# Designing a minibinder for an LPS-assembly lipoprotein

The target is an LPS-assembly lipoprotein from an unclassified Pseudoxanthomonas, possibly just one domain of it.

Target sequence: MRAGWGALAVGLLATSLGGCAMKVNRVQMDASRLAGKVDRRVACAYRQGEVVDARPSTGRAGGLGKHLFLVDDASVIVRERMTAFGIAPQGEGDEVDVRILHMYMAQNLGTKVPVVVLSATVGTQPAFTLRSQKASMNWNGSEDEAYEGYARALDDAMTQLVMRLDAGCRTT

Starting binder sequence: SDEEEKFVKAQMAVSKLIEKLQKEGTKEAKKKAQELSEAQQKLREEGKVDELKKALKKAGGFSDDEIDAIADAMAAFWEKYD

Folding the sequences together gives this model.
């Protein structure tokens, strides 16, 4: 088990550029670094409820190749993005609760795909899932590109949230 | 940490297998690569470690002991359903 595993893994690491060293990338999300302009806002009044990081402990966000990604402050940045999309921290309207379920980097055929999965609850309605779909990238190994990937995935999920909230909004 | 190092080694092993299958390019090889990608998603999101073991065995190239080591290292990193 360890002997077979170690020999196989060492061989694979030896064929990768940069040798056998594991690299931990702490992707610190920061609203000031988010790339895109927010051009979609809720049509009706909604307010933030709880925003909970429901991922496994330690802020783990998967890995790719020799890299391990950590995103430690996800609930803070999700609240900031909700505000940017017009879901106010306080005020009128139904409460929107968000749980951060998953963050990881997937390898698809030919692309790398940052994935953010959220669960949202609006008032007393059943929860629904938001999964990012539009964040594919050809990652070059840099922390900046990883940050951009997770940020785009988050904003894609937020856009889906706004569309669902707008669908539930009878009139403005 | 030792858990994180094992995860990275496991992830690299699976990534290399997917790349090999993509390079083969046959319909069967592409199906195996897709099944490995789907099994990893199920492990990450649902804790289904046996799905990954099954996909690795079907793809070939690892012993049963290696399959167990790979899948268990990845499961320990995400969520265990033991």
């Amino acid at each position: 088990m360890r002997a077979g595993w170690g020999a196989l893994a060492v061989g694979l690491l030896a064929t990768s550029l940069g040798g056998c060293a594991m690299k931990v990338n702490r992707v610190q999300m920061d609203a000031s670094r988010l790339a895109g302009k927010v051009d979609r806002r809720v049509a009706c009044a909604y307010r933030q409820g709880e925003v909970v990081d429901a991922r496994p402990s330690t802020g783990r966000a998967g890995g790719l190749g020799k890299h391990l990604f950590l995103v430690d402050d996800a609930s803070v940045i999700v609240r900031e993005r909700m505000t940017a999309f017009g879901i106010a921290p306080q005020g009128e309207g139904d409460e929107v609760d968000v749980r951060i379920l998953h963050m990881y980097m997937a390898q698809n055929l030919g692309t790398k795909v940052p994935v953010v999965v959220l669960s949202a609850t609006v008032g007393t309605q059943p929860a629904f899932t938001l999964r990012s779909q539009k964040a594919s990238m050809n990652w070059n190994g840099s922390e900046d590109e990883a940050y951009e990937g997770y940020a785009r995935a988050l904003d894609d999920a937020m856009t889906q949230l706004v569309m669902r909230l707008d669908a539930g909004c009878r009139t403005t | 940490s030792d858990e994180e190092e094992k995860f990275v080694k496991a992830q690299m092993a699976v990534s290399k297998l997917i790349e090999k299958l993509q390079k083969e390019g046959t319909k069967e090889a592409k199906k195996k690569a897709q099944e490995l990608s789907e099994a990893q998603q199920k492990l990450r999101e649902e804790g289904k470690v046996d799905e990954l073991k099954k996909a690795l065995k079907k793809a070939g190239g690892f012993s049963d002991d290696e399959i167990d080591a790979i899948a268990d290292a990845m499961a320990a990193f995400w969520e265990k359903y033991d």

Every structure and binding outcome here is computed, and none comes from measurement.

## Candidate 1

Binder Ala69 rests against target Trp5. Binder Phe77 packs against target Arg60, Gly62 and Leu68, and its backbone hydrogen-bonds to Arg60. Do Ala69 to Leu and Phe77 to Gln increase binding, decrease it or leave it unchanged?

Predicted binding decreases, so the starting design stays. The binder shifts, Leu69 finds no stable partner, and Gln77 only grazes target Pro56. Losing the ring may matter, but either substitution could be responsible.

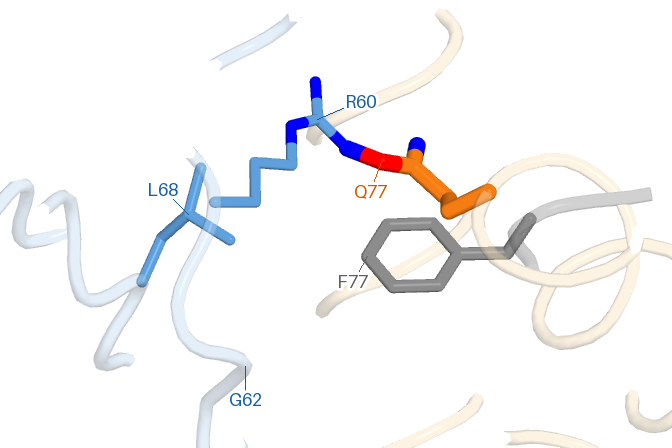
Phe77 to Gln near target Arg60, Gly62 and Leu68, with the old side chain gray, the new one orange and target residues blue. Only one of the repeated predictions is pictured each time, with dashes for its possible hydrogen bonds; the discussion ignores those that don't recur across predictions.

## Candidate 2

Binder Glu66, in helix 4, brushes target Trp5 and Leu8. What is the expected effect of Glu66 to Asn?

It is expected to enhance binding, and this becomes the best design so far. Asn66 makes no lasting contact with the target, so the contacts do not explain the gain.

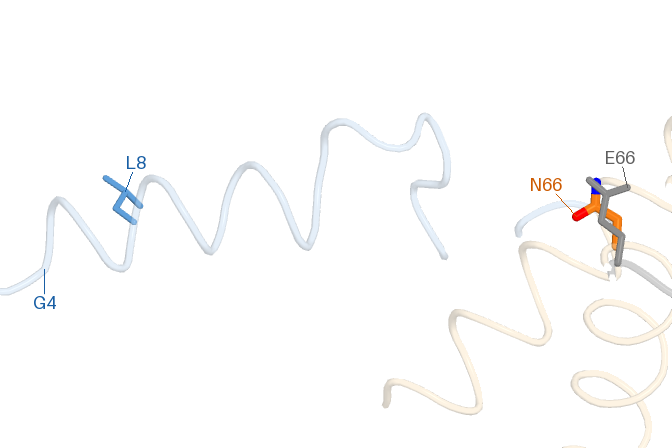
Glu66 to Asn, with target Gly4 and Leu8.

## Candidate 3

Binder Phe77 lies against target Arg60, Gly62 and Leu68, with backbone hydrogen bonds to Ser57 and Arg60. Is Phe77 to Tyr worth making for tighter binding?

No, it is predicted to bind worse. Tyr77 loses target Ser57 and Gly62, and binder Lys80 leaves target Pro56. The added hydroxyl may fit poorly here.

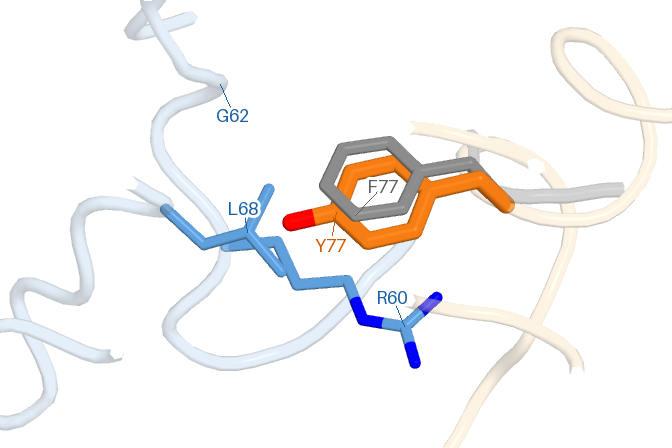
Phe77 to Tyr near target Arg60, Gly62 and Leu68, with the old binder overlaid on the new pose.

## Candidate 4

Binder Glu19 grazes target Gln107, and binder Arg44 packs against target Tyr104. Which way do Glu19 to Met and Arg44 to Tyr move binding?

Predicted binding increases, and both are carried forward. Met19 packs against target Gln107, while Tyr44 keeps the Tyr104 contact. Neighboring binder residues gain packing on target Ala106, Gln107 and Leu109, though some is lost at Gly63, Leu64 and Leu68. Uncharged side chains may sit better on this strand, but neither substitution earns the credit alone.

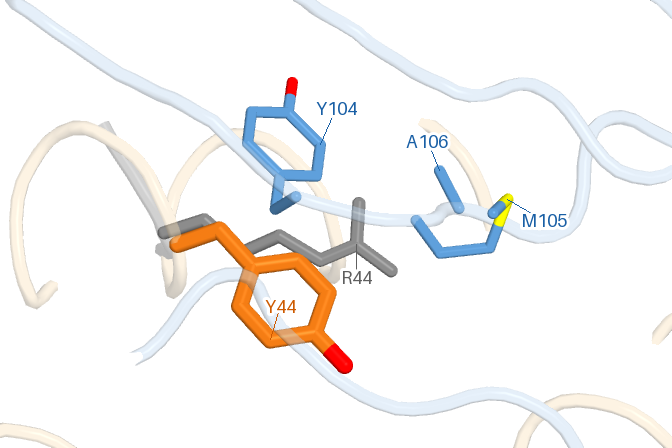
Arg44 to Tyr, with target Tyr104, Met105 and Ala106.

## Candidate 5

Binder Glu4 forms a salt bridge with target Arg26 and touches Leu68. Binder Ile18 rests on target Gln107 and Leu109. What should we expect from Glu4 to Trp with Ile18 to Pro?

They are expected to diminish binding sharply, and no reliable complex emerges. Tryptophan cannot form the salt bridge and proline may disrupt helix 1, so either could be to blame.

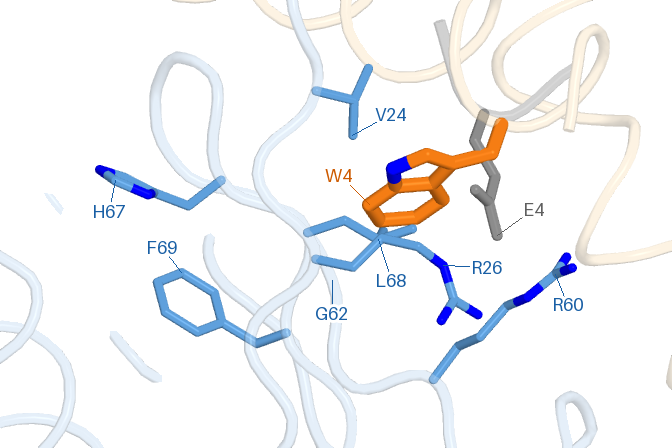
Glu4 to Trp, overlaid on the earlier pose near target Arg26, Arg60 and Leu68.

## Candidate 6

Binder Ser37 hydrogen-bonds to the backbone of target Gln107. Binder Glu45 packs against target His102 and Tyr104, hydrogen-bonds to Tyr104 and forms a salt bridge with Arg131. Are Ser37 to Ala and Glu45 to Gly worth synthesizing?

No, predicted binding is far worse, with no dependable placement on the target. Both substitutions remove polar groups that probably anchor helix 2.

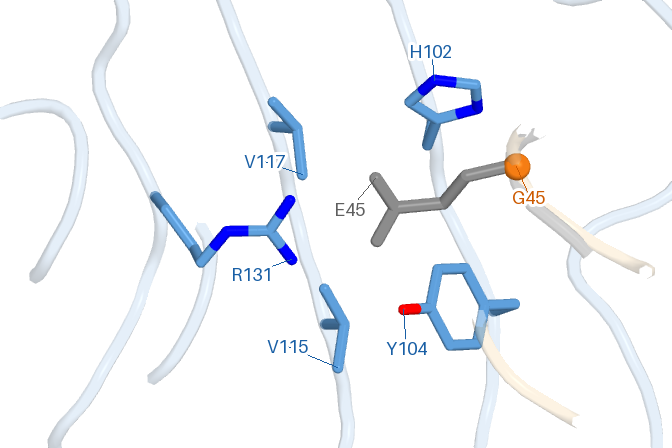
Glu45 to Gly, overlaid on the earlier pose near target His102, Tyr104 and Arg131.

## Candidate 7

In the best design so far, binder Phe77 packs against target Arg60. Does Phe77 to Leu raise binding, lower it or leave it alone?

Predicted binding falls steeply. Leu77 still touches target Arg60, and contacts elsewhere are both gained and lost, which hardly explains so large a drop. Phenylalanine's flat, nonpolar shape may matter more than hydrophobicity alone.

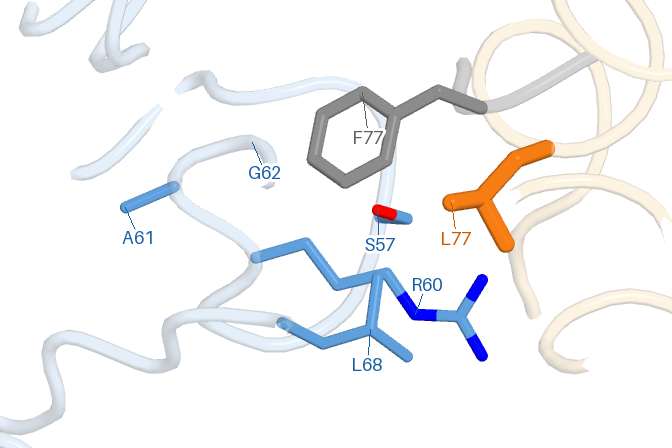
Phe77 to Leu, with target Ser57, Arg60, Gly62 and Leu68.

## Candidate 8

Binder Gln41 lies against target Tyr104 and Ala106, while binder Glu45 engages target His102, Tyr104 and Arg131. What is the likely effect of Gln41 to Tyr with Glu45 to Met?

Binding is expected to weaken greatly, and the binder's position becomes uncertain. Methionine offers packing but no charge for target Arg131, although Tyr41 could also contribute.

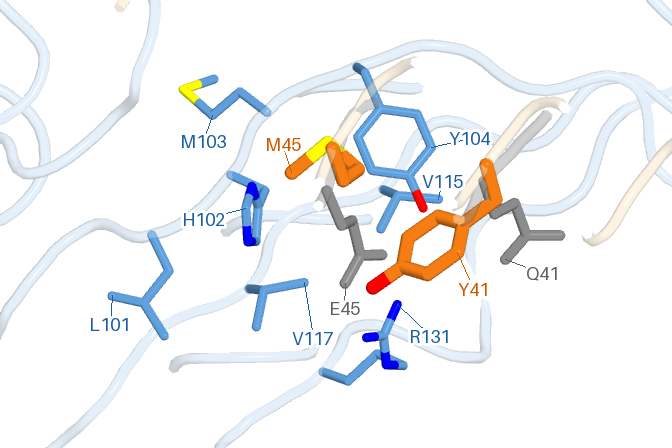
Gln41 to Tyr and Glu45 to Met, overlaid on the earlier pose near target His102, Tyr104 and Arg131.

## Candidate 9

Binder Gln22 touches target Leu109, and binder Gln41 touches target Tyr104 and Ala106. Would Gln22 to Met with Gln41 to Pro be worth making?

Yes, predicted binding improves, and the pair joins the best design so far. Binder Met22 packs against target Leu109, plausibly a better hydrophobic match. Pro41 only skims target Tyr104 and Arg131, and binder Ser37 moves its hydrogen bond from target Gln107 to Asn108. Proline often strains a helix, and its share of this gain is unknown.

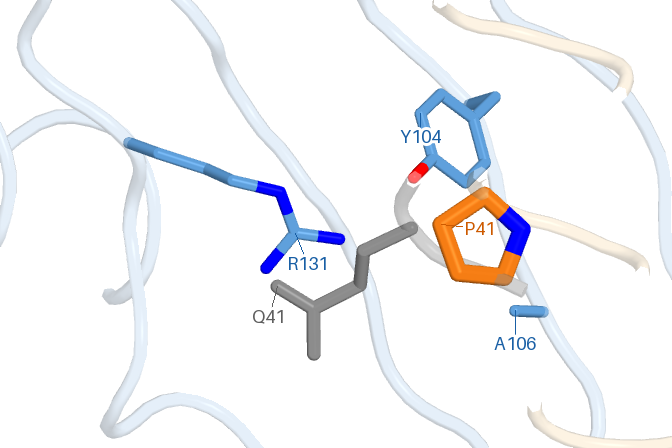
Gln41 to Pro, with target Tyr104, Ala106 and Arg131.

## Candidate 10

Binder Ala10, in helix 1, has no consistent target contact. Is binding increased, decreased or unchanged by Ala10 to His?

Predicted binding is about unchanged, so Ala10 stays. His10 also finds no partner, which may explain the tolerance, even though the binder shifts and its Phe77 and Trp78 gain contacts.

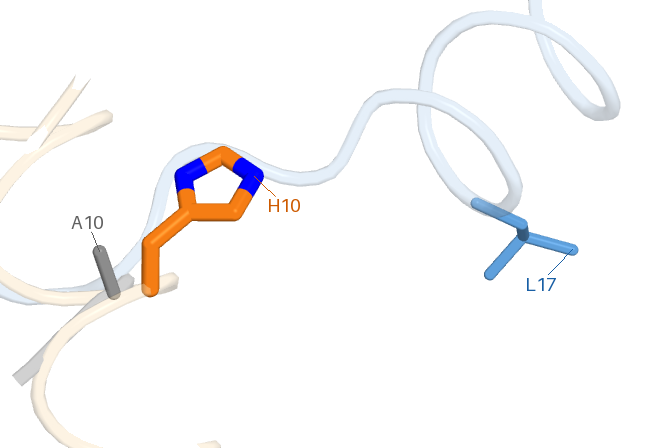
Ala10 to His, with target Leu17.

## Candidate 11

Binder Met12 packs against target Met22, Gly65 and Lys66. Binder Gln40 touches target Ala106 and Gln107 and hydrogen-bonds to the Gln107 backbone. What do you expect from Met12 to Gln with Gln40 to Leu?

They are expected to diminish binding considerably. In a shifted pose, Gln12 keeps only target Gly65, and Leu40 hardly reaches Gln107. Lost hydrophobic packing and the missing hydrogen bond are both plausible causes.

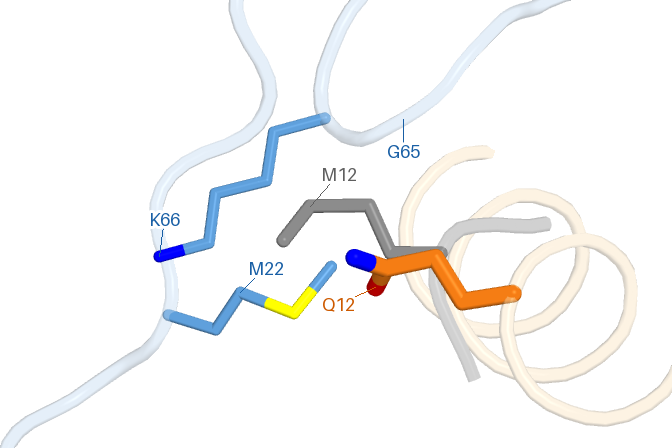
Met12 to Gln, with target Met22, Gly65 and Lys66.

## Candidate 12

Binder Ala10 has no regular partner, whereas binder Glu45 packs against target His102, Tyr104 and Arg131, bonding to the last two. Do Ala10 to Met and Glu45 to Trp merit synthesis?

No, the candidate is predicted to bind far worse, without a credible bound arrangement. Since position 10 tolerated histidine, the lost glutamate is the likelier cause, though this pair cannot establish that.

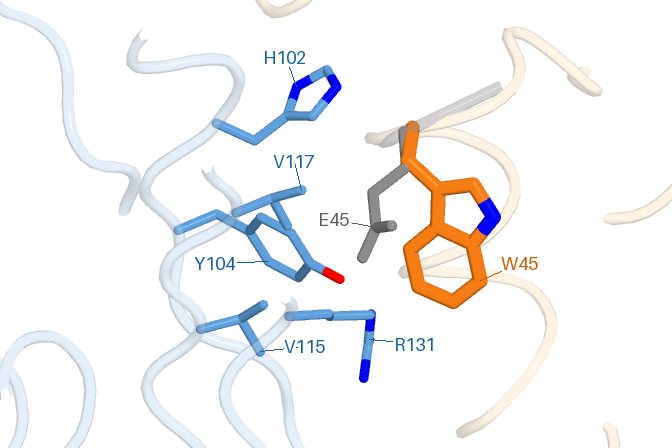
Glu45 to Trp, overlaid on the earlier pose near target His102, Tyr104 and Arg131.

## Candidate 13

Binder Val8 packs against target Met22, Val24 and Lys66. Binder Lys9 touches target Leu17 and Met22 and hydrogen-bonds to the Ser16 and Leu17 backbone. How does binding respond to Val8 to Lys with Lys9 to Trp?

Predicted binding decreases markedly. The binder shifts, neither new residue holds a contact, and binder Glu3 loses its salt bridge with target Arg60. Lys8 may clash electrostatically with target Lys66, while Trp9 may be unable to reproduce the backbone bonds.

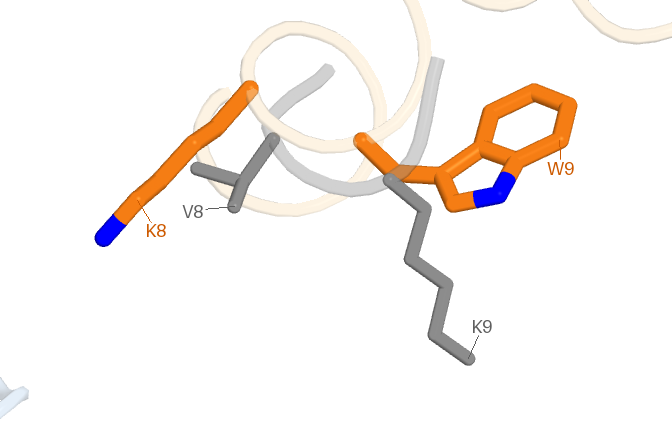
Val8 to Lys and Lys9 to Trp, with the old binder overlaid on the new pose and no target residue near enough to draw.

## Candidate 14

Binder Met19 rests on target Gln107. What effect should Met19 to Lys have?

It is expected to have little effect, and Met19 stays. Lys19 sits near the like charge of target Lys112. The binder shifts and gains contacts around target Arg60 to Gly62, perhaps offsetting any repulsion.

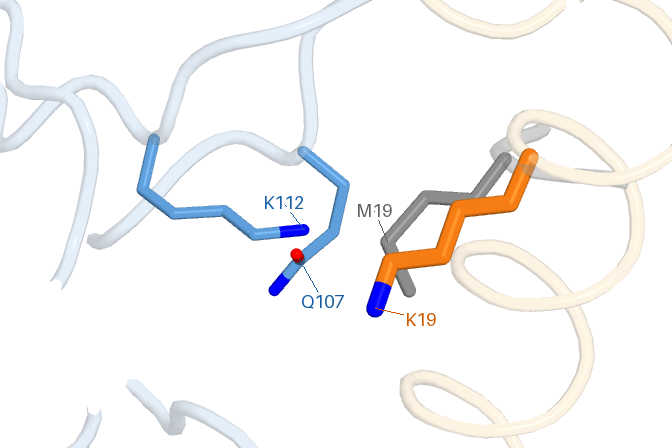
Met19 to Lys, with target Gln107 and Lys112.

## Candidate 15

Binder Glu4 pairs with target Arg26 and touches Leu68, while binder Met12 lies against target Met22, Gly65 and Lys66. Is Glu4 to Gln with Met12 to Arg worth making?

No, modelled binding is much worse, and the binder sits differently. Gln4 touches target Met22, and Arg12 has no stable partner. The lost salt bridge and a positive charge near target Lys66 could each hurt.

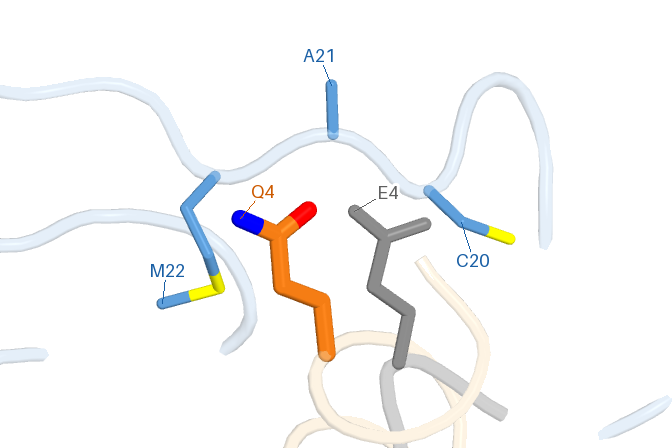
Glu4 to Gln near target Cys20, Ala21 and Met22, with the old binder overlaid on the new pose.

## Candidate 16

Binder Glu45 packs against target His102, hydrogen-bonds to Tyr104 and forms a salt bridge with Arg131. Does Glu45 to Gln alone increase binding, decrease it or leave it unchanged?

Predicted binding decreases drastically, leaving no trustworthy pose. Glutamine keeps the size and can still hydrogen-bond, so the negative charge is probably what matters. That also fits the candidates carrying Gly, Met and Trp here.

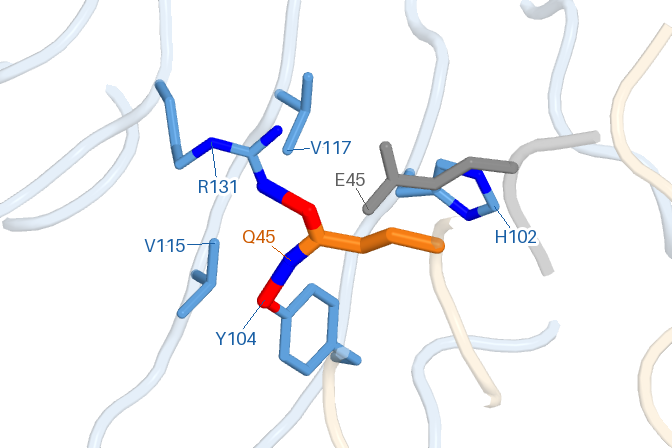
Glu45 to Gln, with target His102, Tyr104 and Arg131.

## Candidate 17

Binder Glu4 forms its salt bridge with target Arg26 and packs against Leu68. What is the expected effect of Glu4 to Gln by itself?

It is expected to diminish binding severely, so Glu4 stays. The binder adopts another pose, with Gln4 against target Met22. This substitution suffices without Arg12, suggesting that the salt bridge orients helix 1.

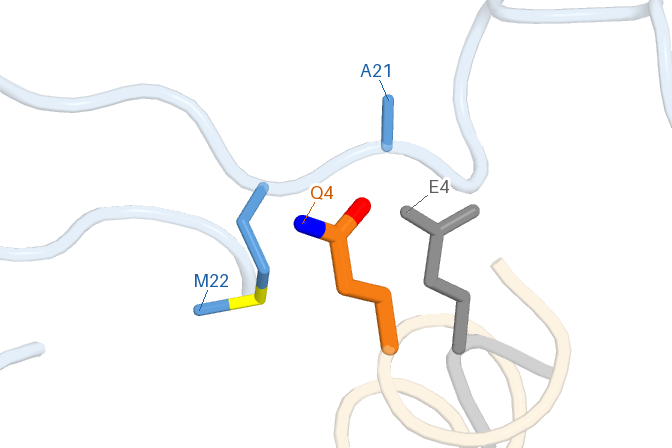
Glu4 to Gln near target Ala21 and Met22, with the old binder overlaid on the new pose.

## What this target wants from a binder

Candidate 9 is the best overall, with a confidently modelled interface and far better predicted binding than the start. It carries Glu19 to Met, Gln22 to Met, Gln41 to Pro, Arg44 to Tyr and Glu66 to Asn.

Final binder sequence: SDEEEKFVKAQMAVSKLIMKLMKEGTKEAKKKAQELSEAQPKLYEEGKVDELKKALKKAGGFSDDNIDAIADAMAAFWEKYD

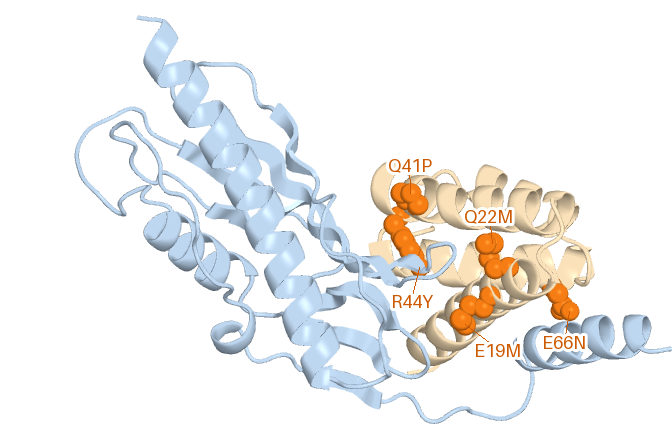
The final complex, with the target pale blue, the binder pale orange and side chains that differ from the start as orange spheres.

The predictions most clearly favor two negative charges on the binder: Glu4 facing target Arg26, and Glu45 facing target Arg131 and Tyr104. They also favor binder Phe77 against target Arg60.

Evidence from paired substitutions is less certain. It supports hydrophobic binder Val8 and Met12 against target Met22, binder Ile18 and Met22 against target Leu109, and aromatic binder Tyr44 against target Tyr104. It also supports keeping the hydrogen bonds of binder Lys9, Ser37 and Gln40. Binder positions 10 and 19 appear more forgiving.

The predictions argue against neutralizing either anchoring glutamate, even with glutamine, and against replacing Phe77, even with tyrosine or leucine. More tentatively, they disfavor positive charge at binder positions 8 and 12, beside target Lys66.